# Refining a nanobody against a histidine kinase

Histidine kinase target: MRLSPRIVIIDDERSVRSGLSNLLQSEGYDSDAFDSAEAFLHNESALSDASLLIIDIKLKGMSGLDLYRRVAQLCAPPPVIFISGHEDENLSRYAPEFGGVTLLRKPIKIETLLEQIRRELSV

Starting nanobody, numbered sequentially along the chain: QLQLVESGGGLVQAGGSMRLSCAASGSISGYIMGWHRQAPGKQRELVAAIDDDGTVYDDSVKGRFTISRDNTKNTVYLQMNSLKVEDTAVYYCARWDYENHRLDVYWGQGTQVTVSS

Predicted structure:
Amino acid sequence: MRLSPRIVIIDDERSVRSGLSNLLQSEGYDSDAFDSAEAFLHNESALSDASLLIIDIKLKGMSGLDLYRRVAQLCAPPPVIFISGHEDENLSRYAPEFGGVTLLRKPIKIETLLEQIRRELSV
Amino acid sequence: QLQLVESGGGLVQAGGSMRLSCAASGSISGYIMGWHRQAPGKQRELVAAIDDDGTVYDDSVKGRFTISRDNTKNTVYLQMNSLKVEDTAVYYCARWDYENHRLDVYWGQGTQVTVSS
């Protein structure tokens, strides 16, 4: 018997957090959701319990890319799926550490997201 | 199979100028191209990037460096003016690909830039 993977969502839009949380629960995943990078970082167990992070690049405060850099300084980061809006295309986000990461562009197709989640968790 | 070959590096006095070139063996049109650098003992960092819609620069080089490209020659350039000793590094060309929901990067072999005081 395997523990249910815990997926952490960091996105400042309530409808996205609620929609993703409901989807993940219906698919048998545990999930936590945070409305900011800072809220995630202040939670003492969120990172250590995460099997996968889903991070919106555009966040109020610390950006999703800056969050990932911060996580990489703290530990070996868990797998990540970044979510990018069309208006969020910023060339500075293409730093060396982001080679090989999964990036999904809005609008998110549910089947695609689930396929990428399975890919990242299957190691 | 994509190959990126940097050239134009060398020794230059502080305050001087230097132009780097990056020749790609394939198309650069439609991709994000970038220059990164790695100083001794430090991690590789972004210097400048360019795509079809614009450019971006690290704050440490704004106003001094200019990235440009020639899509017909599949070549990216970095014009470096007002060079400082702190700019000493190996400079790498990069092409960022987005395929199958994965962001991948291709690196050149790098070219040494040494700025002497």

All structures and outcomes described here were predicted by a structural model, and none was verified by measurement.

## Candidate 1

The changes were I to Y at position 32 in CDR1 and R to P at position 102 in CDR3. I32 had rested against target L91 and Y94, while R102 had hydrogen-bonded to the target's G100 backbone and formed a salt bridge with its E120.

Judged against the starting design, which served as the reference, the pair conferred greatly diminished predicted binding. No reliable pose emerged. Proline lacks both a charge and a backbone NH, so it may have disrupted the loop's polar contacts.

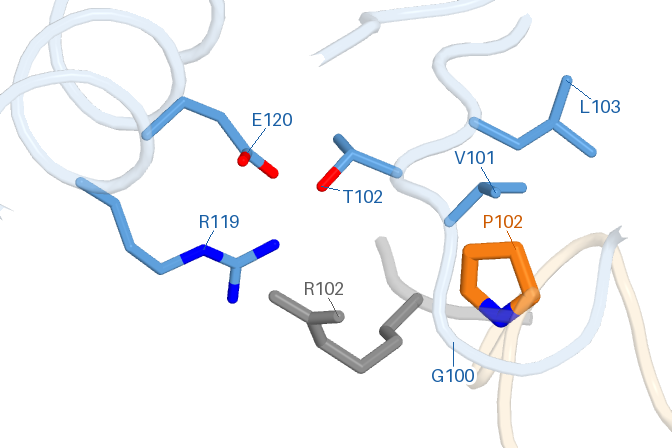
R to P at position 102, overlaid on the reference pose, with the old side chain gray, the new one orange, and target residues including G100 and E120 blue. Dashes in these pictures mark polar contacts in a single prediction; the discussion ignores those that don't recur across predictions.

## Candidate 2

This candidate combined D to S at position 51 in CDR2 with R to W at position 102. D51 had touched target L91, and R102 had reached target G100 and E120.

Binding-wise, the variant was predicted to be severely impaired. It could not be placed with confidence. Tryptophan cannot form a salt bridge, which plausibly contributed.

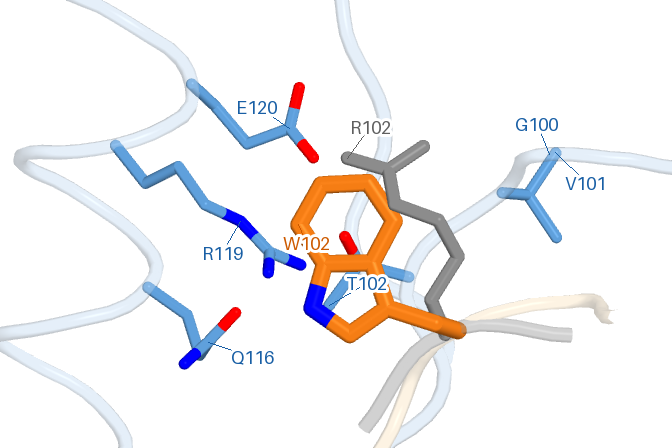
R to W at position 102, overlaid on the reference pose near target G100, R119 and E120.

## Candidate 3

CDR3 received Y to I at position 98 and L to V at position 103. Y98 had lain against target L103 and R105, hydrogen-bonding to the former's backbone. Binder L103 had touched target Y94 and paired backbones with target G100 and V101.

The modelled interaction with the target suffered. The pose was uncertain, leaving the cause unclear, though the smaller, beta-branched side chains may have fitted this version of the interface less well.

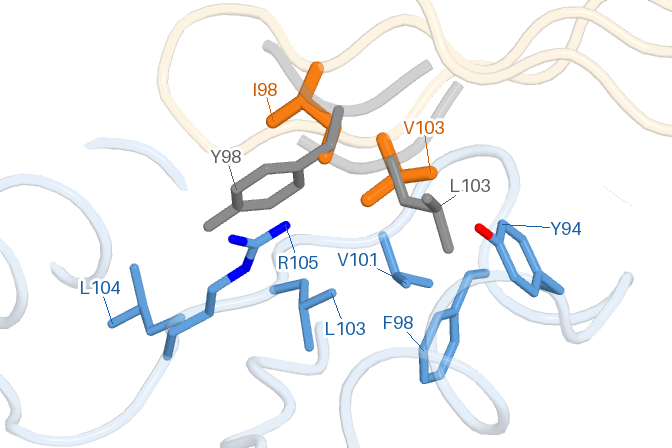
Y to I at position 98 and L to V at position 103, near target Y94, L103 and R105.

## Candidate 4

Here the changes were R to K at position 102 and D to G at position 104. R102 had engaged target G100 and E120, whereas D104 had only grazed that glycine.

Relative to the reference, they conferred much weaker predicted binding. No dependable pose was found. Lysine keeps the charge but lacks arginine's broad hydrogen-bonding group, and glycine may have loosened CDR3.

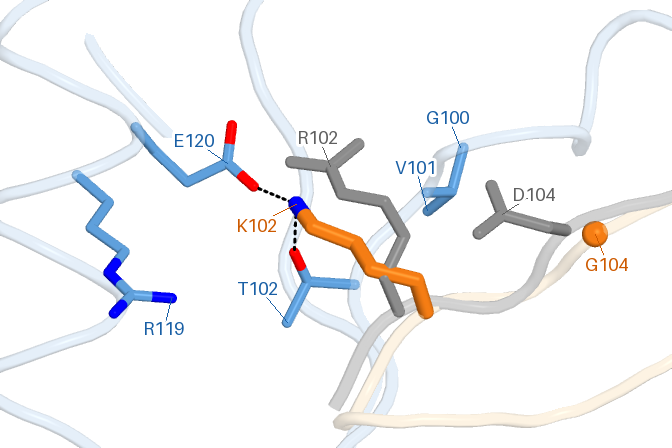
R to K at position 102 and D to G at position 104, near target G100 and E120.

## Candidate 5

This candidate carried H to Y at position 101 and L to I at position 103. H101 had paired backbones with target L103 and touched target L104, T112 and Q116. Binder L103 had leaned on target Y94.

Predicted binding was essentially unchanged, and the reference was kept. Y101 reproduced the histidine's contacts, while I103 met target F98, V101 and L103. Both retained their backbone hydrogen bonds, which probably explained the tolerance.

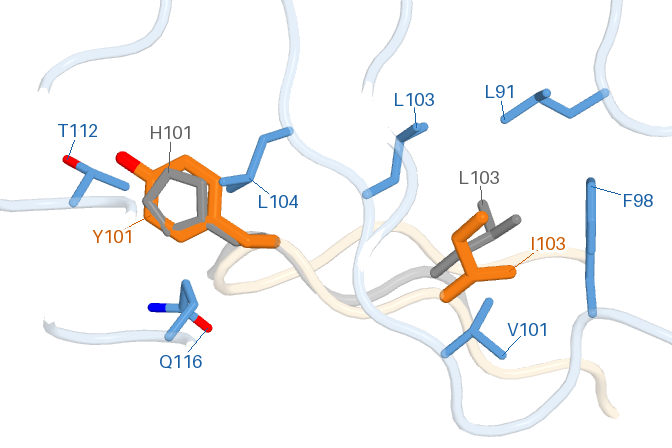
H to Y at position 101 and L to I at position 103, near target F98, V101 and L104.

## Candidate 6

The changes were I to Y at position 32, W to F at position 96 and N to W at position 100. I32 had touched target L91 and Y94, W96 had covered target Y94, A95 and P96, and N100 had brushed target Q116 and R119.

The computed interaction suffered heavily. Without a trustworthy pose, crowding at positions 32 and 100 remained only a possible explanation.

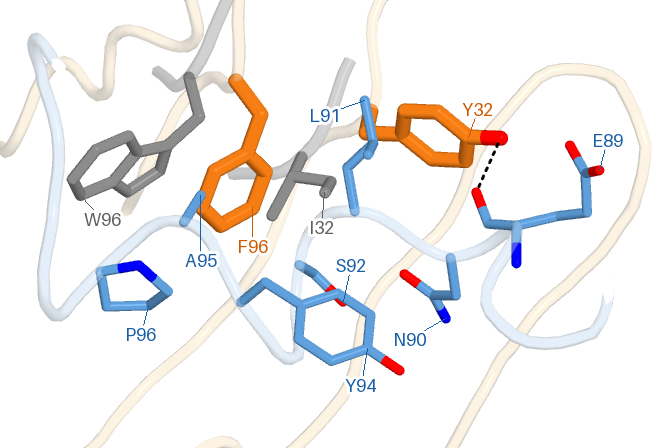
W to F at position 96 and I to Y at position 32, near target L91, Y94 and P96.

## Candidate 7

This candidate combined D to H at position 51, W to Q at position 96 and L to V at position 103. D51 had touched target L91, while binder W96 and L103 had both pressed on target Y94.

Judged against the reference, the set conferred improved predicted binding, and this became the new reference. H51 contacted target N90 and L91. Q96 hydrogen-bonded to the backbone of target R93 and A95, and V103 settled against target V101 and L103 with its backbone pairing intact.

In the binder's framework, H36 gained a hydrogen bond to target Y94, and both H36 and L46 packed against that ring. The smaller CDR3 side chains may have made room for this while satisfying polar groups on the target loop.

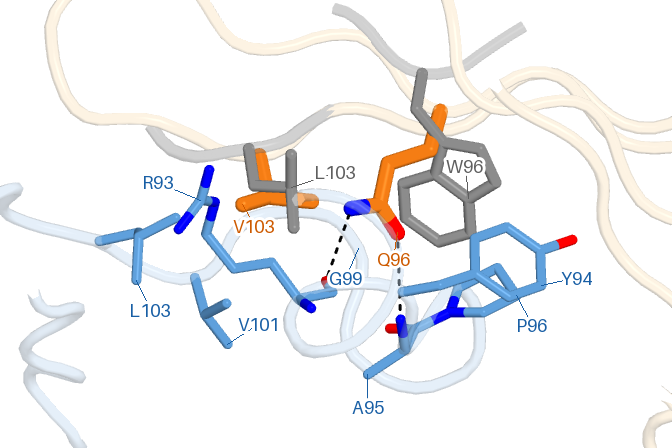
W to Q at position 96 and L to V at position 103, near target R93, Y94, A95 and V101.

## Candidate 8

The changes were G to F at position 54, Y to I at position 98 and H to G at position 101. G54 had skimmed target L91, Y98 had contacted target L103 and R105, and H101 had lain along target L103, L104 and T112.

Binding-wise, the variant was expected to be greatly impaired. Its pose was unresolved. Glycine may have made the backbone-pairing stretch too flexible, and phenylalanine may not have fitted in CDR2.

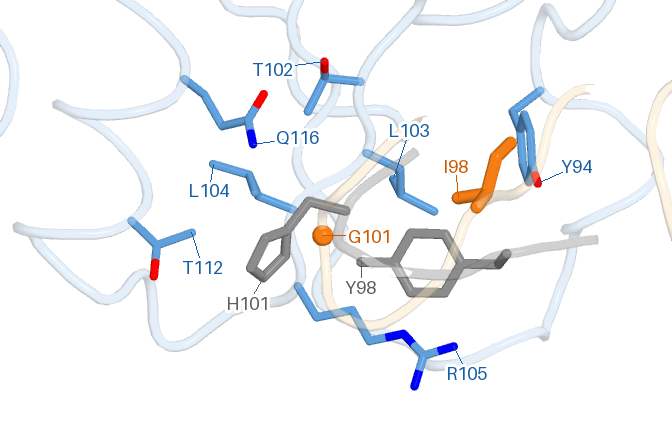
H to G at position 101 and Y to I at position 98, near target L103, L104 and R105.

## Candidate 9

Next came V to I at position 56 in CDR2 and Y to L at position 98. V56 had scarcely reached target L91. Y98 had touched target L103 and R105, with a hydrogen bond to the former's backbone.

The predicted interaction benefited, and both changes entered the reference. I56 now packed against target L91, and L98 kept the tyrosine's packing partners without its hydrogen bond. Isoleucine's extra carbon plausibly improved hydrophobic coverage, although neither change was tested alone.

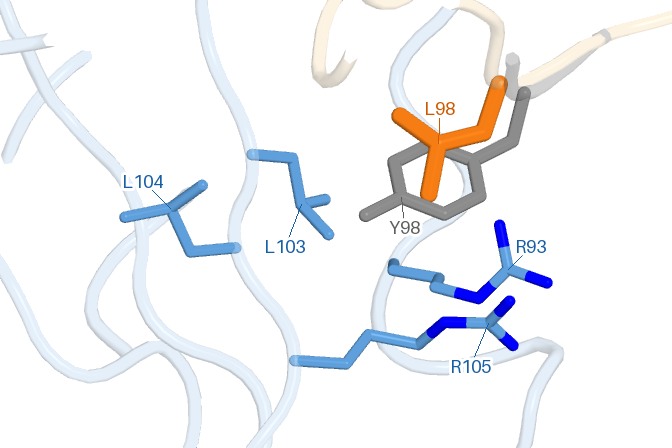
Y to L at position 98, near target L103 and R105.

## Candidate 10

This candidate had I to L at position 32, H to W at position 51 and I to V at position 56. I32 had contacted target R93 and Y94, H51 target N90 and L91, and I56 target L91.

Against the reference, these conferred sharply diminished modelled binding. L32 moved to target L91, while W51 and V56 met only target N90. Binder H36 lost its packing on target Y94, suggesting a looser grip on that ring.

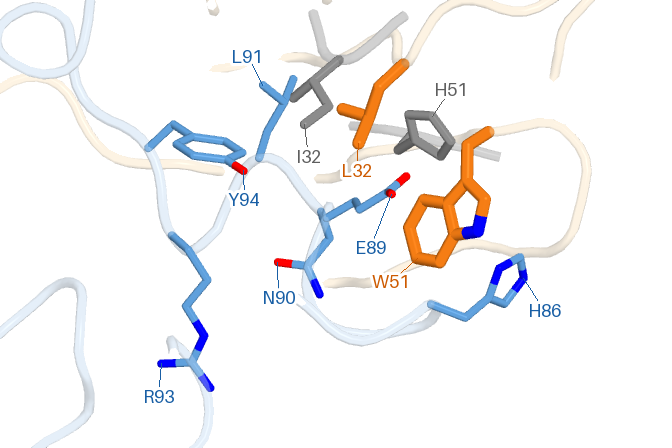
I to L at position 32 and H to W at position 51, near target N90, L91 and Y94.

## Candidate 11

The changes were G to Y at position 54, L to M at position 98 and N to D at position 100. G54 had grazed target L91, L98 had rested on target L103 and R105, and N100 had lacked a steady partner.

The variant's predicted binding was badly impaired. No convincing pose was available to explain why, though a ring replacing glycine could have distorted CDR2.

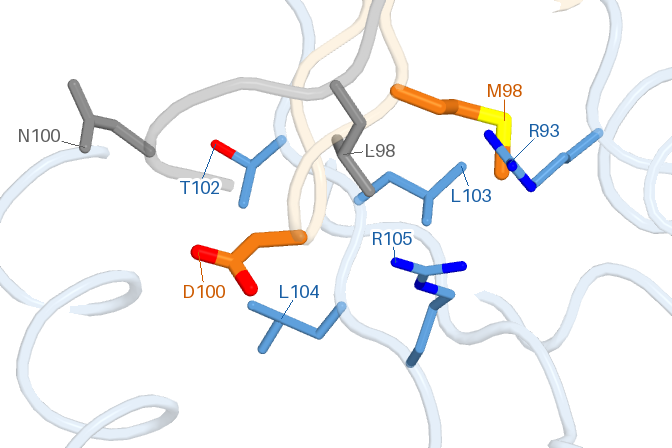
L to M at position 98 and N to D at position 100, overlaid on the reference pose near target L103 and R105.

## Candidate 12

This candidate paired D to I at position 53 with R to L at position 102. D53 had hydrogen-bonded to the backbone and side chain of target N90, and R102 had formed a salt bridge with target E120.

The modelled interaction suffered greatly. The binder's placement was uncertain, but neither hydrocarbon side chain could supply those polar bonds, a likely cost.

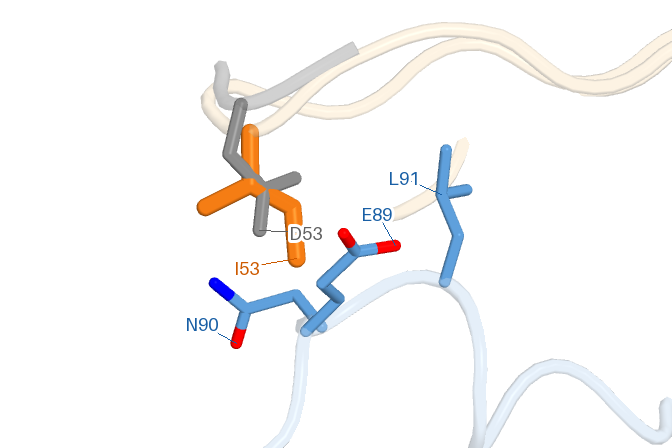
D to I at position 53, overlaid on the reference pose near target E89, N90 and L91.

## Candidate 13

The changes were I to Y at position 32, A to L at position 94 and R to H at position 102. I32 had touched target R93 and Y94, binder A94 had brushed that tyrosine, and R102 had paired with target E120.

Compared with the reference, they conferred far poorer predicted binding. The pose shifted: Y32 hydrogen-bonded to the target's E89 backbone, L94 found no steady partner, and H102 touched only target G100. Binder H36 and L46 lost target Y94, perhaps because added bulk displaced it.

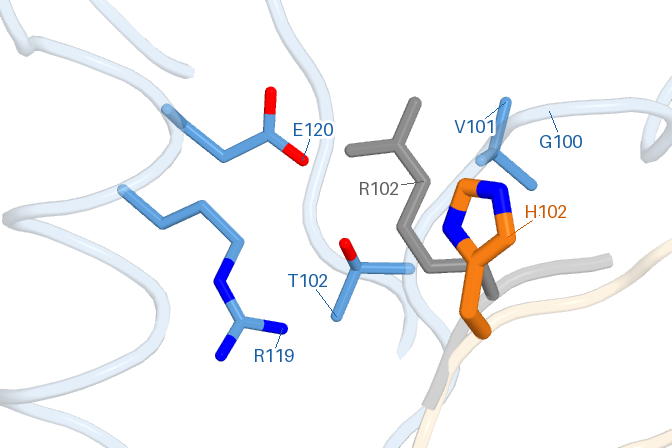
R to H at position 102, near target G100, R119 and E120.

## Candidate 14

CDR3 received D to E at position 97 and H to N at position 101. D97 had made no lasting contact. H101 had paired backbones with target L103 and touched target L104, T112 and Q116.

Binding-wise, the variant was predicted to be improved, and it became the reference. E97 also lacked a steady partner, and N101 kept only the backbone pairing and the contact with target L104. Nearby, binder L98 left target L103 and R105 for N90, and binder E99 gained a salt bridge with target R105. The benefit may therefore have come indirectly, through a rearranged loop.

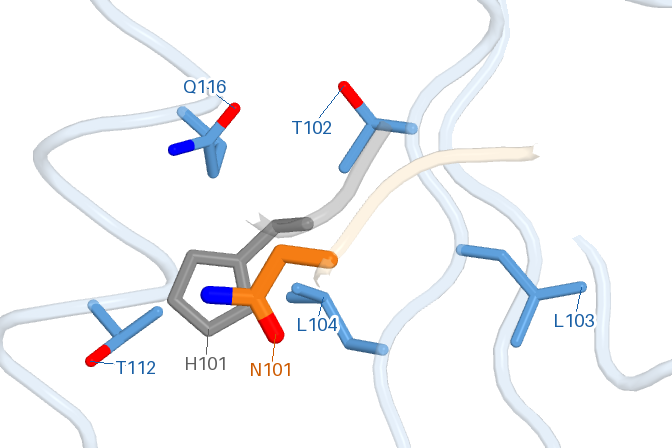
H to N at position 101, near target L103, L104, T112 and Q116.

## Candidate 15

This candidate combined G to L at position 54 with Q to S at position 96. G54 had lightly touched target L91, and Q96 had hydrogen-bonded to the backbone of target R93 and A95.

The computed interaction suffered severely. No pose was reliable. Serine was probably too short to reproduce glutamine's bonds, and leucine may have strained CDR2.

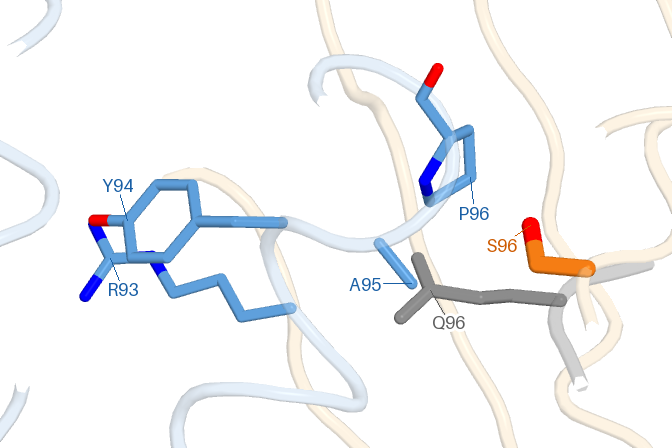
Q to S at position 96, near target R93, Y94 and A95.

## Candidate 16

The changes were R to M at position 102 and V to L at position 103. In this reference, R102 had hydrogen-bonded to target G100, T102 and Q116, and V103 had nestled among target F98, G99, V101 and L103.

Judged against the reference, the pair conferred greatly reduced predicted binding. M102 merely packed against target G100 and V101. The new leucine kept its backbone bonds but packed only against target L103, and binder E99 lost its salt bridge. Both polar and shape losses probably mattered.

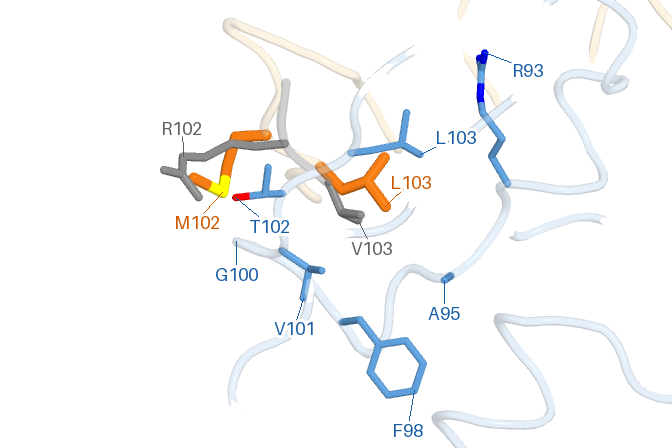
R to M at position 102 and V to L at position 103, near target F98, G100, V101 and T102.

## Candidate 17

This candidate carried H to D at position 51, Q to W at position 96 and N to Y at position 101. H51 had hydrogen-bonded to target N90, Q96 to target R93 and A95, and N101 to target L103.

In the model, the variant's binding was strongly impaired. The pose moved, D51 had no steady contact, and W96 touched only target A95. Y101 reached target T112 and Q116, but binder I32 and H36 lost target Y94, which likely outweighed that gain.

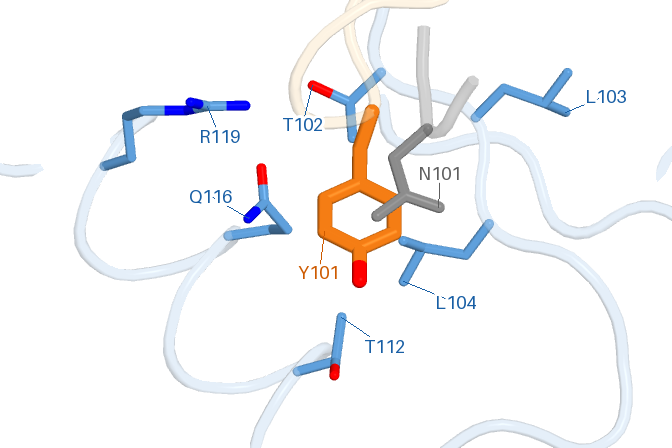
N to Y at position 101, near target L104, T112 and Q116.

## Candidate 18

The changes were H to D at position 51, Q to W at position 96 and V to L at position 103. H51 had held target N90 and L91, Q96 target R93 through A95, and V103 the patch around target V101.

The predicted interaction suffered greatly, with no credible pose. These changes undid those of candidate 7, suggesting that the reference still depended on that set.

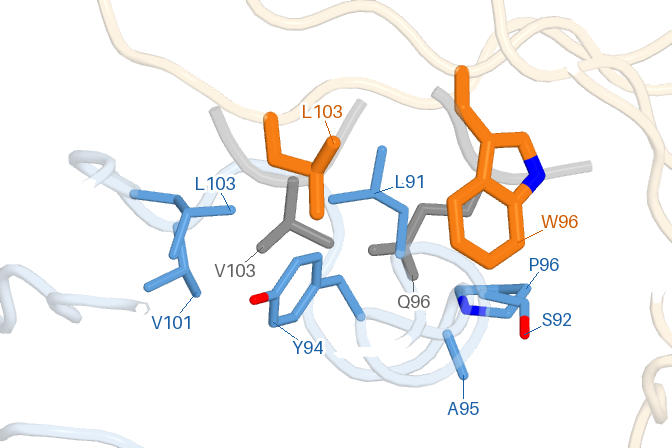
Q to W at position 96 and V to L at position 103, near target Y94, A95 and V101.

## What the predictions favored

The best design was candidate 14, which included the changes from candidates 7 and 9. It had a confidently modelled interface and far better predicted binding than the start.

Final nanobody: QLQLVESGGGLVQAGGSMRLSCAASGSISGYIMGWHRQAPGKQRELVAAIHDDGTIYDDSVKGRFTISRDNTKNTVYLQMNSLKVEDTAVYYCARQELENNRVDVYWGQGTQVTVSS

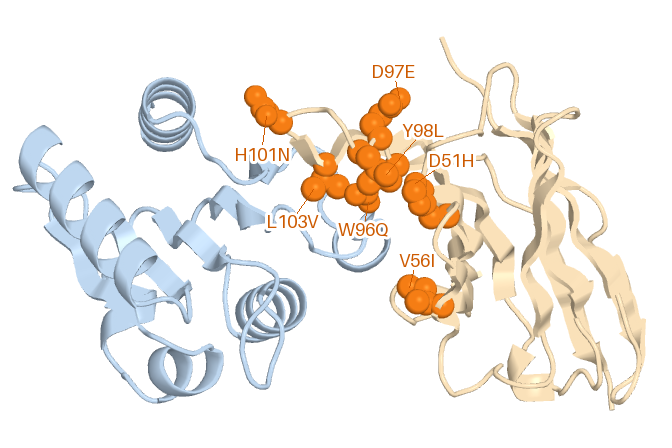
The final complex, with the target pale blue, the binder pale orange, and side chains that differ from the start as orange spheres.

Around the target loop from N90 to P96, the predictions favored compact hydrophobic groups mixed with hydrogen-bonding ones. Binder I32, H36, L46 and A49 surrounded target Y94, I56 covered target L91, and W107 met target P96. Binder H51 and D53 bonded to target N90, while Q96 reached the loop's backbone.

Along target G100 to R105, they favored backbone pairing through binder positions 101 and 103, with a modest polar residue at the first and a small branched one at the second. Between these they favored arginine at 102, with acidic E99 nearby to meet target R105.

The predictions argued against replacing binder R102, substituting tyrosine or leucine for I32, adding bulk at G54, and loosening the framework's hold on target Y94. Because changes always came in groups, each preference remained an inference.